Substitutions in a minibinder against tRNA-specific adenosine deaminase

The starting design is a 73-residue helical minibinder that cannot be placed with any confidence on its target, tRNA-specific adenosine deaminase. The structures and outcomes described here all come from computation, with nothing measured.

Target sequence: MPPAPHHDPRRGPPSVPSRDPRDAAVQAELVGRCLALAEQAAAAGDVPVGAVVVSPEGEIIGEGHNTREADGDPTGHAEIIALREAARRRGTWRLKDCTLAVTLEPCPMCAGAIVLSRIRRVIFGAWDEKAGGAGSVFDILREPRLNHWVEVHPEVRAEECAAQLSRFFAQRLRSNPGAE

Starting binder: MNEKELIERHKDLFKQHQRNFLLQVKNGFDLDETLERAYKILLHRIKQYTDDEALAKRIVKKQVKLTKEAALQ

A model of the two together, with the target as the first chain:
Amino acid sequence: MPPAPHHDPRRGPPSVPSRDPRDAAVQAELVGRCLALAEQAAAAGDVPVGAVVVSPEGEIIGEGHNTREADGDPTGHAEIIALREAARRRGTWRLKDCTLAVTLEPCPMCAGAIVLSRIRRVIFGAWDEKAGGAGSVFDILREPRLNHWVEVHPEVRAEECAAQLSRFFAQRLRSNPGAE
Amino acid sequence: MNEKELIERHKDLFKQHQRNFLLQVKNGFDLDETLERAYKILLHRIKQYTDDEALAKRIVKKQVKLTKEAALQ
Repeated sequence: MPPAPHHDPRRGPPSVPSRDPRDAAVQAELVGRCLALAEQAAAAGDVPVGAVVVSPEGEIIGEGHNTREADGDPTGHAEIIALREAARRRGTWRLKDCTLAVTLEPCPMCAGAIVLSRIRRVIFGAWDEKAGGAGSVFDILREPRLNHWVEVHPEVRAEECAAQLSRFFAQRLRSNPGAE
Repeated sequence: MNEKELIERHKDLFKQHQRNFLLQVKNGFDLDETLERAYKILLHRIKQYTDDEALAKRIVKKQVKLTKEAALQ
């Protein structure tokens, strides 16, 4: 007998409305997935940032983690990778009404990509005080002069996301004892 | 930095957030939820310029209240 098809019980049918990305429990779940992806980046020596793109129907259609070091790619950020996968999967660059979740506040590059891809909503964990493009240094996602504005949900599981980053940099300092 | 100086330094930020808020509510976002998100983002920004958390909260509460009043006109 052929094996039964696998079904991801966390992925409901496209028409199930109970997976509202504005719901705190749903947001926490999405950030939890992003935290797991971020661990893959850390394992490869990259800063642990993970991101997912979710369709209006509630399906994860793109996933990414930082690959800057692993791939030698200066634009290899979690958000960029997740956006490109989602666009490829949808067959269009317009990610209308999709939600992006990420463990760290998007930098200016990624905030611009999010606007240009027509993402409706961003959920993020930790602030990036040095380079953040969603409130810390700039607020590109909600810049009134642009022709698209993003609903922004900051600080979802922020302490967990910040702790993940802190552990990574603590390990890096031990590996480079001459750090300034 | 005192309250007057912090407000003046951030006047363009406050205008940006007010306009963004009005656009979100016009597009059907819930008023109170949108104000709550705006408060978090503004507070984070102001706290980068002062260690006085009570002052930062007072400034941001005032600006959010002004934004809410503008939306209800």

Each step makes one or more substitutions in the working design, meaning the best binder up to that point, and is judged against it.

Step 1. R37->F + I41->L is predicted to enhance affinity, and the pair enters the working design. The binder now has a defined pose, with both residues facing the target from helix 2. F37 lies against target R142, V152 and P154, and L41 against target W127 and G135. An aromatic ring probably suits that largely nonpolar patch better than an arginine, which would bring its positive charge close to the target's R142. The substitutions arrive together, though, so neither can take the credit alone.

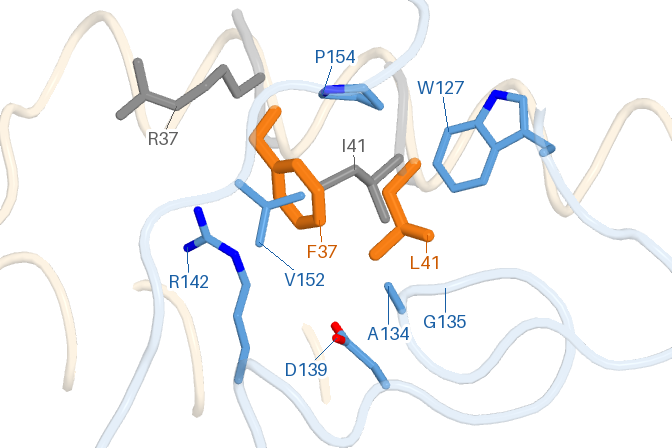
Binder substitutions R37->F + I41->L, with old side chains in gray, new ones in orange and target residues, including W127, G135, R142, V152 and P154, in blue. Only one of the repeated predictions is pictured each time, with dashes for its possible hydrogen bonds; the text goes by what most predictions agree on, which may be fewer bonds.

Step 2. For the binder carrying F37->W, modelled association is less favorable than for the working design. The indole keeps the phenylalanine's partners, reaches target W127 and A134, and hydrogen bonds to target D139. Elsewhere the contacts are reshuffled: binder Q24 replaces N20 in bonding to the backbone of target R142, binder L23 leaves target W149, and binder F29 trades target V150 for R142. Accommodating the larger ring may cost more than its new contacts return. F37 stays.

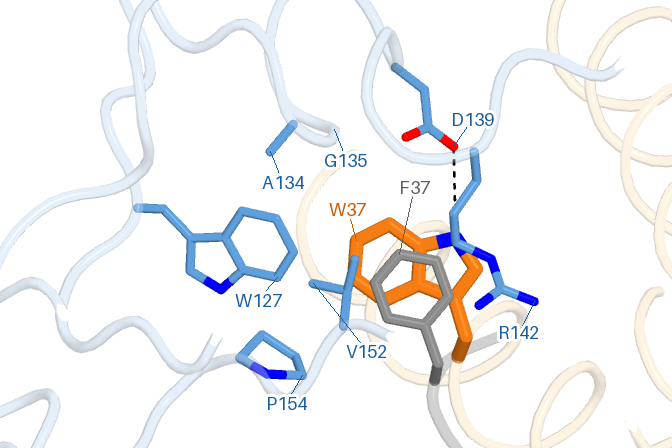
F37->W among target W127, A134, D139, R142, V152 and P154.

Step 3. The computed effect of F29->M + K40->V is unfavorable for binding, and the pair is dropped. In the binder's loop, F29 covers target W149, V150 and E151, whereas methionine keeps only W149 of these and picks up R142. On helix 2, valine meets target P154 and E155 just as lysine does, while binder H44 moves its hydrogen bond from target S136 to E129. Losing the flat ring in the loop is a plausible cause, but the valine may contribute.

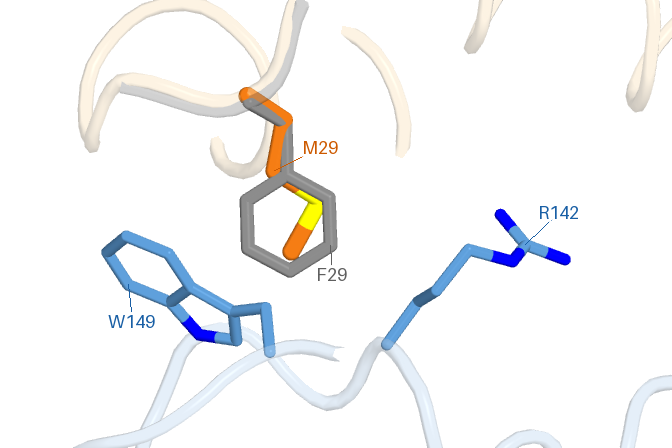
F29->M beside target R142 and W149, with the old binder laid onto the new pose.

Step 4. Swap in H44->S and the binder is expected to bind more weakly. The histidine, on helix 2, rests against target W127 and S136 and hydrogen bonds to the latter. With serine there, the binder can no longer be placed reliably. Serine has a hydroxyl to offer, but presumably lacks the reach and ring surface to do both jobs. H44 is retained.

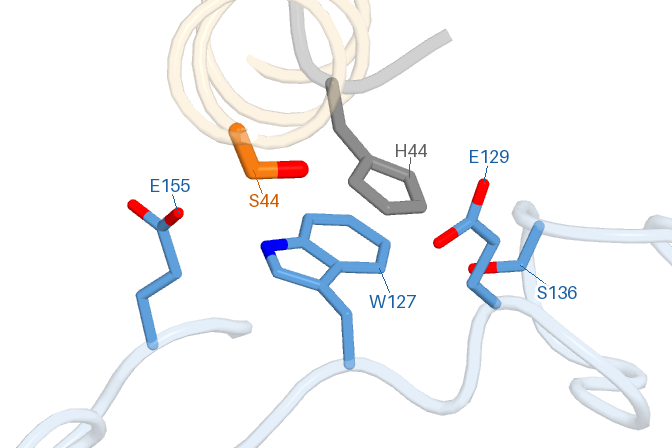
H44->S with target W127, E129, S136 and E155.

Step 5. Predicted affinity for the F37->A variant goes down. The methyl group only grazes target R142, V152 and P154, which the phenyl ring covers, and binder Q24 loses its hydrogen bond to R142. Taken with the tryptophan result, this suggests a site that needs filling but has a preferred size. The working design keeps F37.

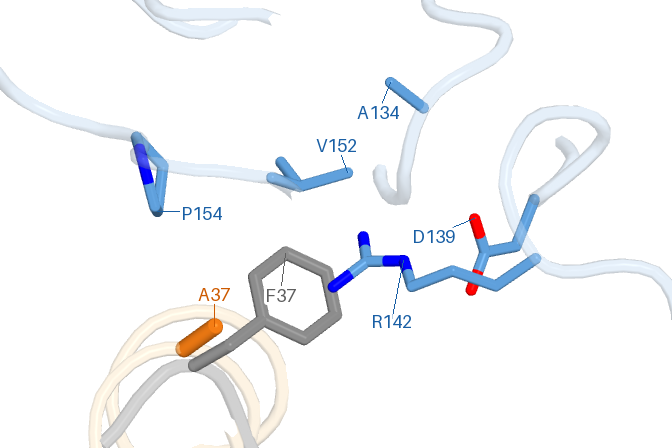
F37->A facing target R142, V152 and P154.

Step 6. Judged against the working design, L23->N greatly improves predicted binding and is carried forward. Leucine, on helix 1, touches target P144 and W149, while asparagine touches only P144. The gains appear further along the helix: binder H17 now hydrogen bonds to target R142, and binder N20 exchanges its bond to the R142 backbone for one to target D139 while settling against R142. The smaller, polar residue seems to help indirectly, by letting its neighbors seat better.

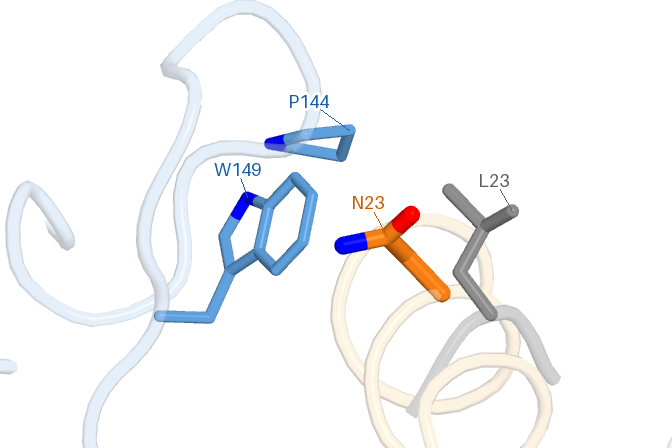
L23->N next to target P144 and W149.

Step 7. H17->Q + F21->Y comes out as affinity-reducing in the model and is set aside. Both positions are on helix 1. Glutamine gives up the histidine's hydrogen bond to target R142 and merely brushes G135, and tyrosine fails to keep even the phenylalanine's light touch on R142. Binder E33 also stops packing against target R22. The lost hydrogen bond is a reasonable suspect, though this pair does not isolate it.

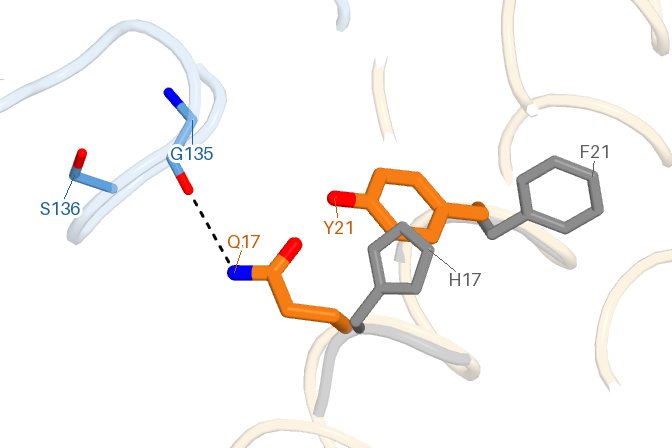
H17->Q + F21->Y near target G135 and S136, with the old binder superposed on the new pose.

Step 8. With H17->D, predicted association is disfavored relative to the working design, which keeps its histidine. The hydrogen bond to target R142 goes, and the aspartate finds no lasting partner. The pose shifts, so that binder N20 and N23 come away from target P144, while binder Q24 takes up contacts with target D139, P144 and the R142 backbone. A carboxylate could in principle pair with the arginine, but in this setting it does not.

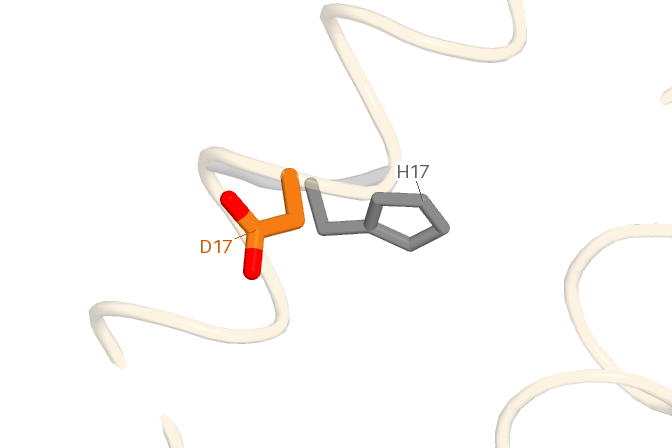
H17->D with the old binder laid onto the new pose and no target residue near enough to draw.

Step 9. The modelled effect of F21->W + L41->T on binding is strongly unfavorable, and neither is kept. Tryptophan makes no stable contact where phenylalanine skims target R142. Threonine still meets target W127 and G135, but brings a shorter, partly polar side chain to a surface that probably prefers leucine. Binder H17 and Q24 both lose hydrogen bonds to target R142, so the disturbance spreads beyond the substituted sites. How the loss divides between the two is unclear.

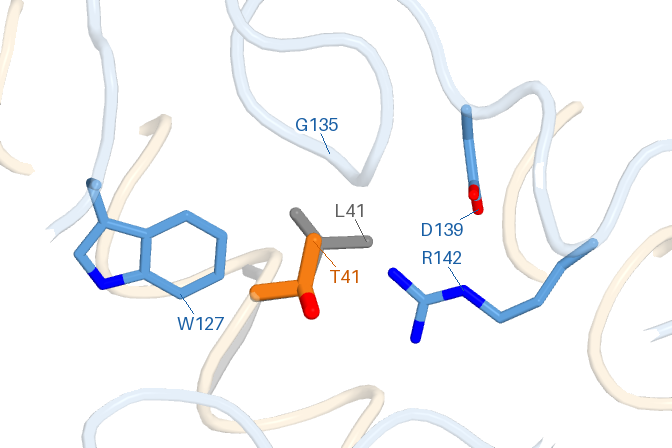
L41->T with target W127, G135, D139 and R142.

Step 10. Put in N20->H and the design is predicted to be a much weaker binder. Asparagine, on helix 1, hydrogen bonds to target D139 while lying against R142 and P144. Histidine keeps the bond but packs against D139 instead. The binder shifts, its H17 letting go of target R142 and its N23 of target P144. A bond to D139 is apparently not enough, and the compact shape of the amide may matter as well. N20 stays.

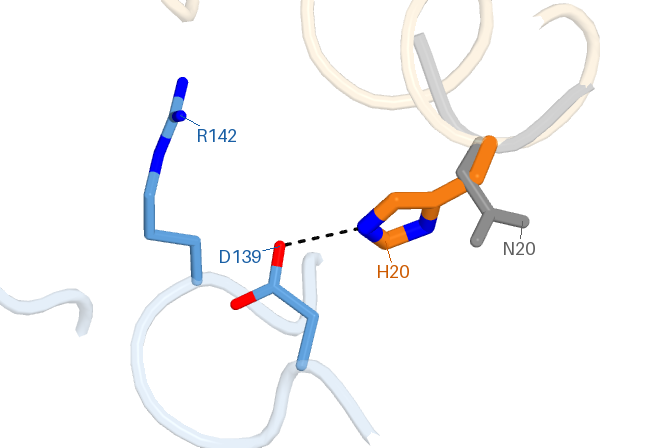
N20->H beside target D139 and R142, with the old binder overlaid on the new pose.

Step 11. Predicted affinity for the E33->I variant goes up, and it becomes the working design. The glutamate, on helix 2, forms a salt bridge with target R22 but also sits close to the like charge of target E151. Isoleucine gives up the bridge and lies against target R22, E151 and H153. Relief of the repulsion, with some added nonpolar contact, probably outweighs the lost ion pair.

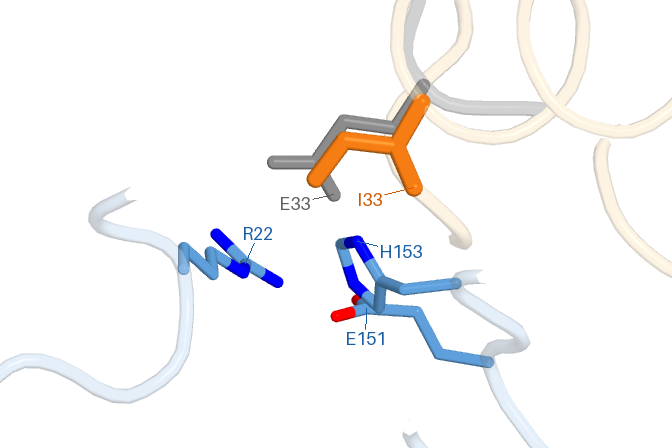
E33->I among target R22, E151 and H153.

Step 12. N20->L + F37->L is computed to reduce affinity sharply and is not adopted. L20 touches target D139 but cannot hydrogen bond to it, and it loses the asparagine's contacts with R142 and P144. L37 holds target R142 and P154 but no longer reaches V152. The pose moves, and binder Q24 loses its bond to the backbone of target V150 while finding new partners. Either substitution could be responsible, since both positions have proved sensitive on their own.

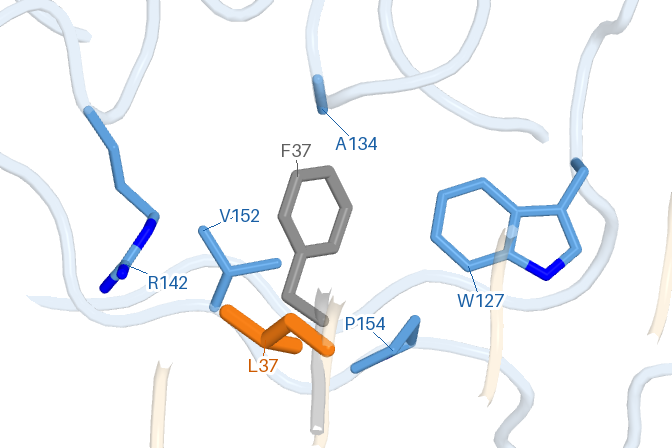
F37->L with target W127, A134, R142, V152 and P154.

Step 13. For the binder carrying F21->V, modelled association is about on par with the working design. Both side chains only skim target R142, and the loss of contact between binder I33 and target H153 has no evident cost. The ring at position 21 seems to contribute little here. With no clear gain, the working design is unchanged.

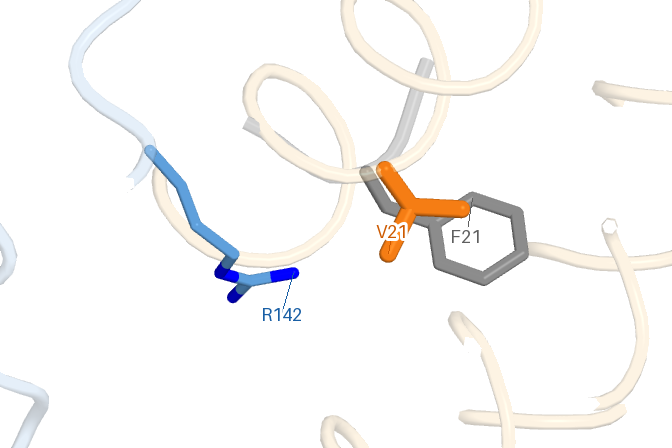
F21->V near target R142.

Step 14. The expected effect of N27->M on binding is roughly neutral. Near the end of helix 1, asparagine and methionine both lean on target W149, and the surrounding contacts hold. A more hydrophobic residue beside a tryptophan might seem an advantage, but this position appears to accept either. N27 remains.

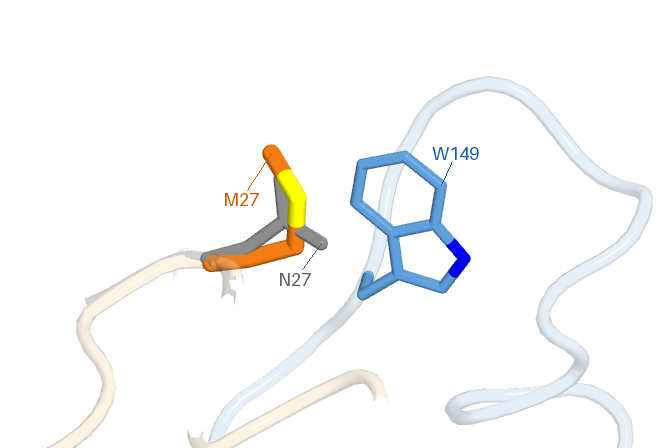
N27->M against target W149.

Step 15. Swap in F21->Y + I33->R and the model gives a weaker binder, so the pair is left behind. Tyrosine makes the same glancing contact with target R142 as phenylalanine. Arginine keeps target H153 but loses the isoleucine's contacts with R22 and E151, perhaps because R22 repels it. The contacts point toward position 33, although a cost from the tyrosine cannot be excluded.

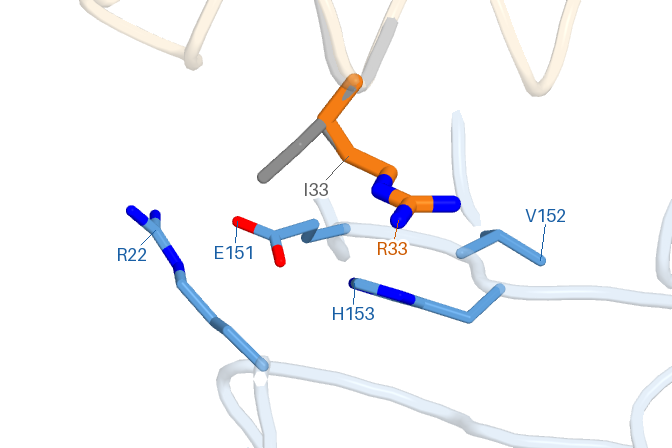
I33->R with target R22, E151, V152 and H153.

Step 16. Predicted affinity falls with N20->D + F37->G, and the working design stands. Aspartate preserves the asparagine's packing against target R142 and P144, but replaces the hydrogen bond to target D139 with a meeting of negative charges. Glycine leaves target R142, V152 and P154 almost untouched, and binder H17 and Q24 lose their bonds to R142. Both changes look chemically costly, but their shares cannot be separated.

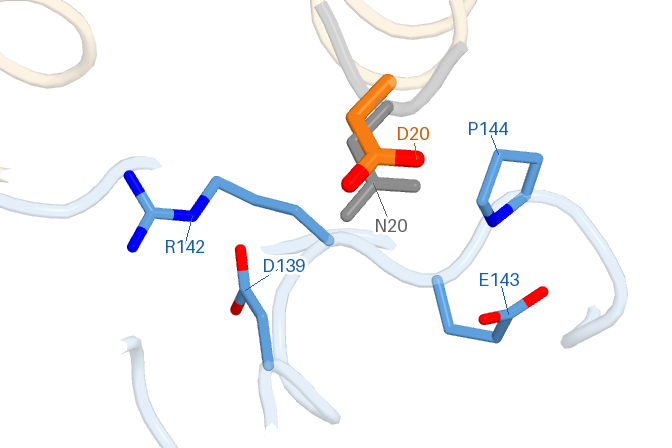
N20->D beside target D139, R142, E143 and P144.

Step 17. Judged against the working design, I33->Y brings essentially no change in computed binding, and I33 is kept. Tyrosine contacts target R22 and H153 and lets go of E151. That two such different shapes fare alike suggests that the position mainly wants an uncharged side chain with some surface to offer.

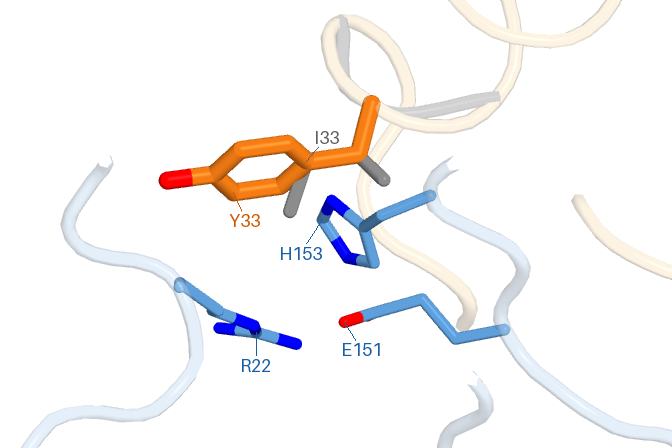
I33->Y among target R22, E151 and H153.

Step 18. H17->D + F21->V is affinity-enhancing in the prediction, and both are carried forward. D17 forms a salt bridge with target R142 in place of the histidine's hydrogen bond, while V21, like the phenylalanine, hardly touches that arginine. Binder Q24 loses its bond to R142, and binder I33 its contact with target H153. Separately, the aspartate ranks lower (step 8) and the valine about level (step 13). A smaller residue one helical turn away may give the aspartate room to pair with the arginine, but step 8 also has E33 rather than I33, so the valine is not the only difference.

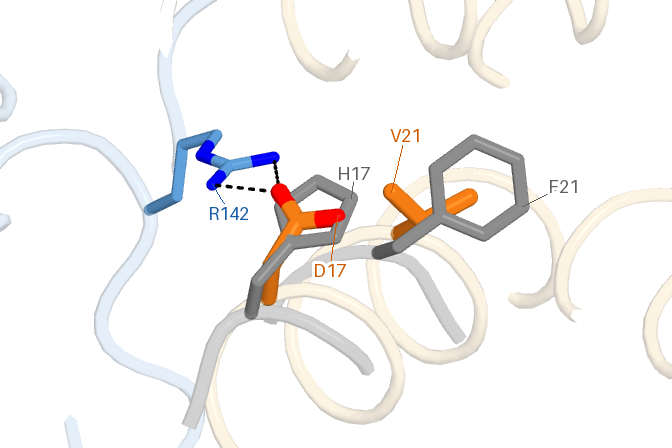
H17->D + F21->V beside target R142.

The best design overall carries H17->D + F21->V + L23->N + E33->I + R37->F + I41->L. It is predicted to bind far better than the start, and its interface is modelled with confidence.

Final binder: MNEKELIERHKDLFKQDQRNVLNQVKNGFDLDITLEFAYKLLLHRIKQYTDDEALAKRIVKKQVKLTKEAALQ

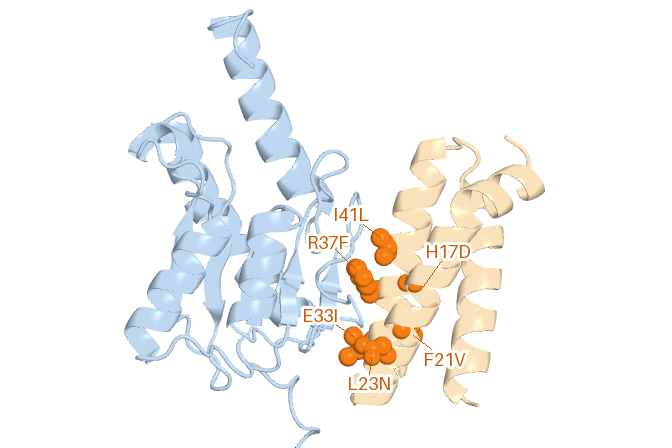
The whole final complex, with the target in pale blue, the binder in pale orange and side chains that differ from the start as orange spheres.

The predictions favor a binder that surrounds target R142, with polar residues from helix 1 and nonpolar ones from helix 2. On helix 1 they favor asparagine at 20, bonding to target D139 while lying against R142 and P144, and asparagine over leucine at 23. Position 17 does best when it engages R142, as histidine or, better, as aspartate in the company of V21 and I33. Binder Q24 adds a bond to the backbone of target V150, and position 27 accepts asparagine or methionine.

In the loop and helix 2, the favored designs have phenylalanine at 29 against target W149, an uncharged residue such as isoleucine or tyrosine at 33, and phenylalanine at 37 over target R142, V152 and P154. Leucine at 41 and histidine at 44 cover target W127, with the histidine also bonding to S136.

The predictions argue against a much smaller or larger residue at 37, serine at 44, histidine at 20 and an acid at 33 beside target E151. Leucine or aspartate at 20, tyrosine or tryptophan at 21, methionine at 29, arginine at 33 and threonine at 41 also look unpromising, though each is seen only alongside another substitution.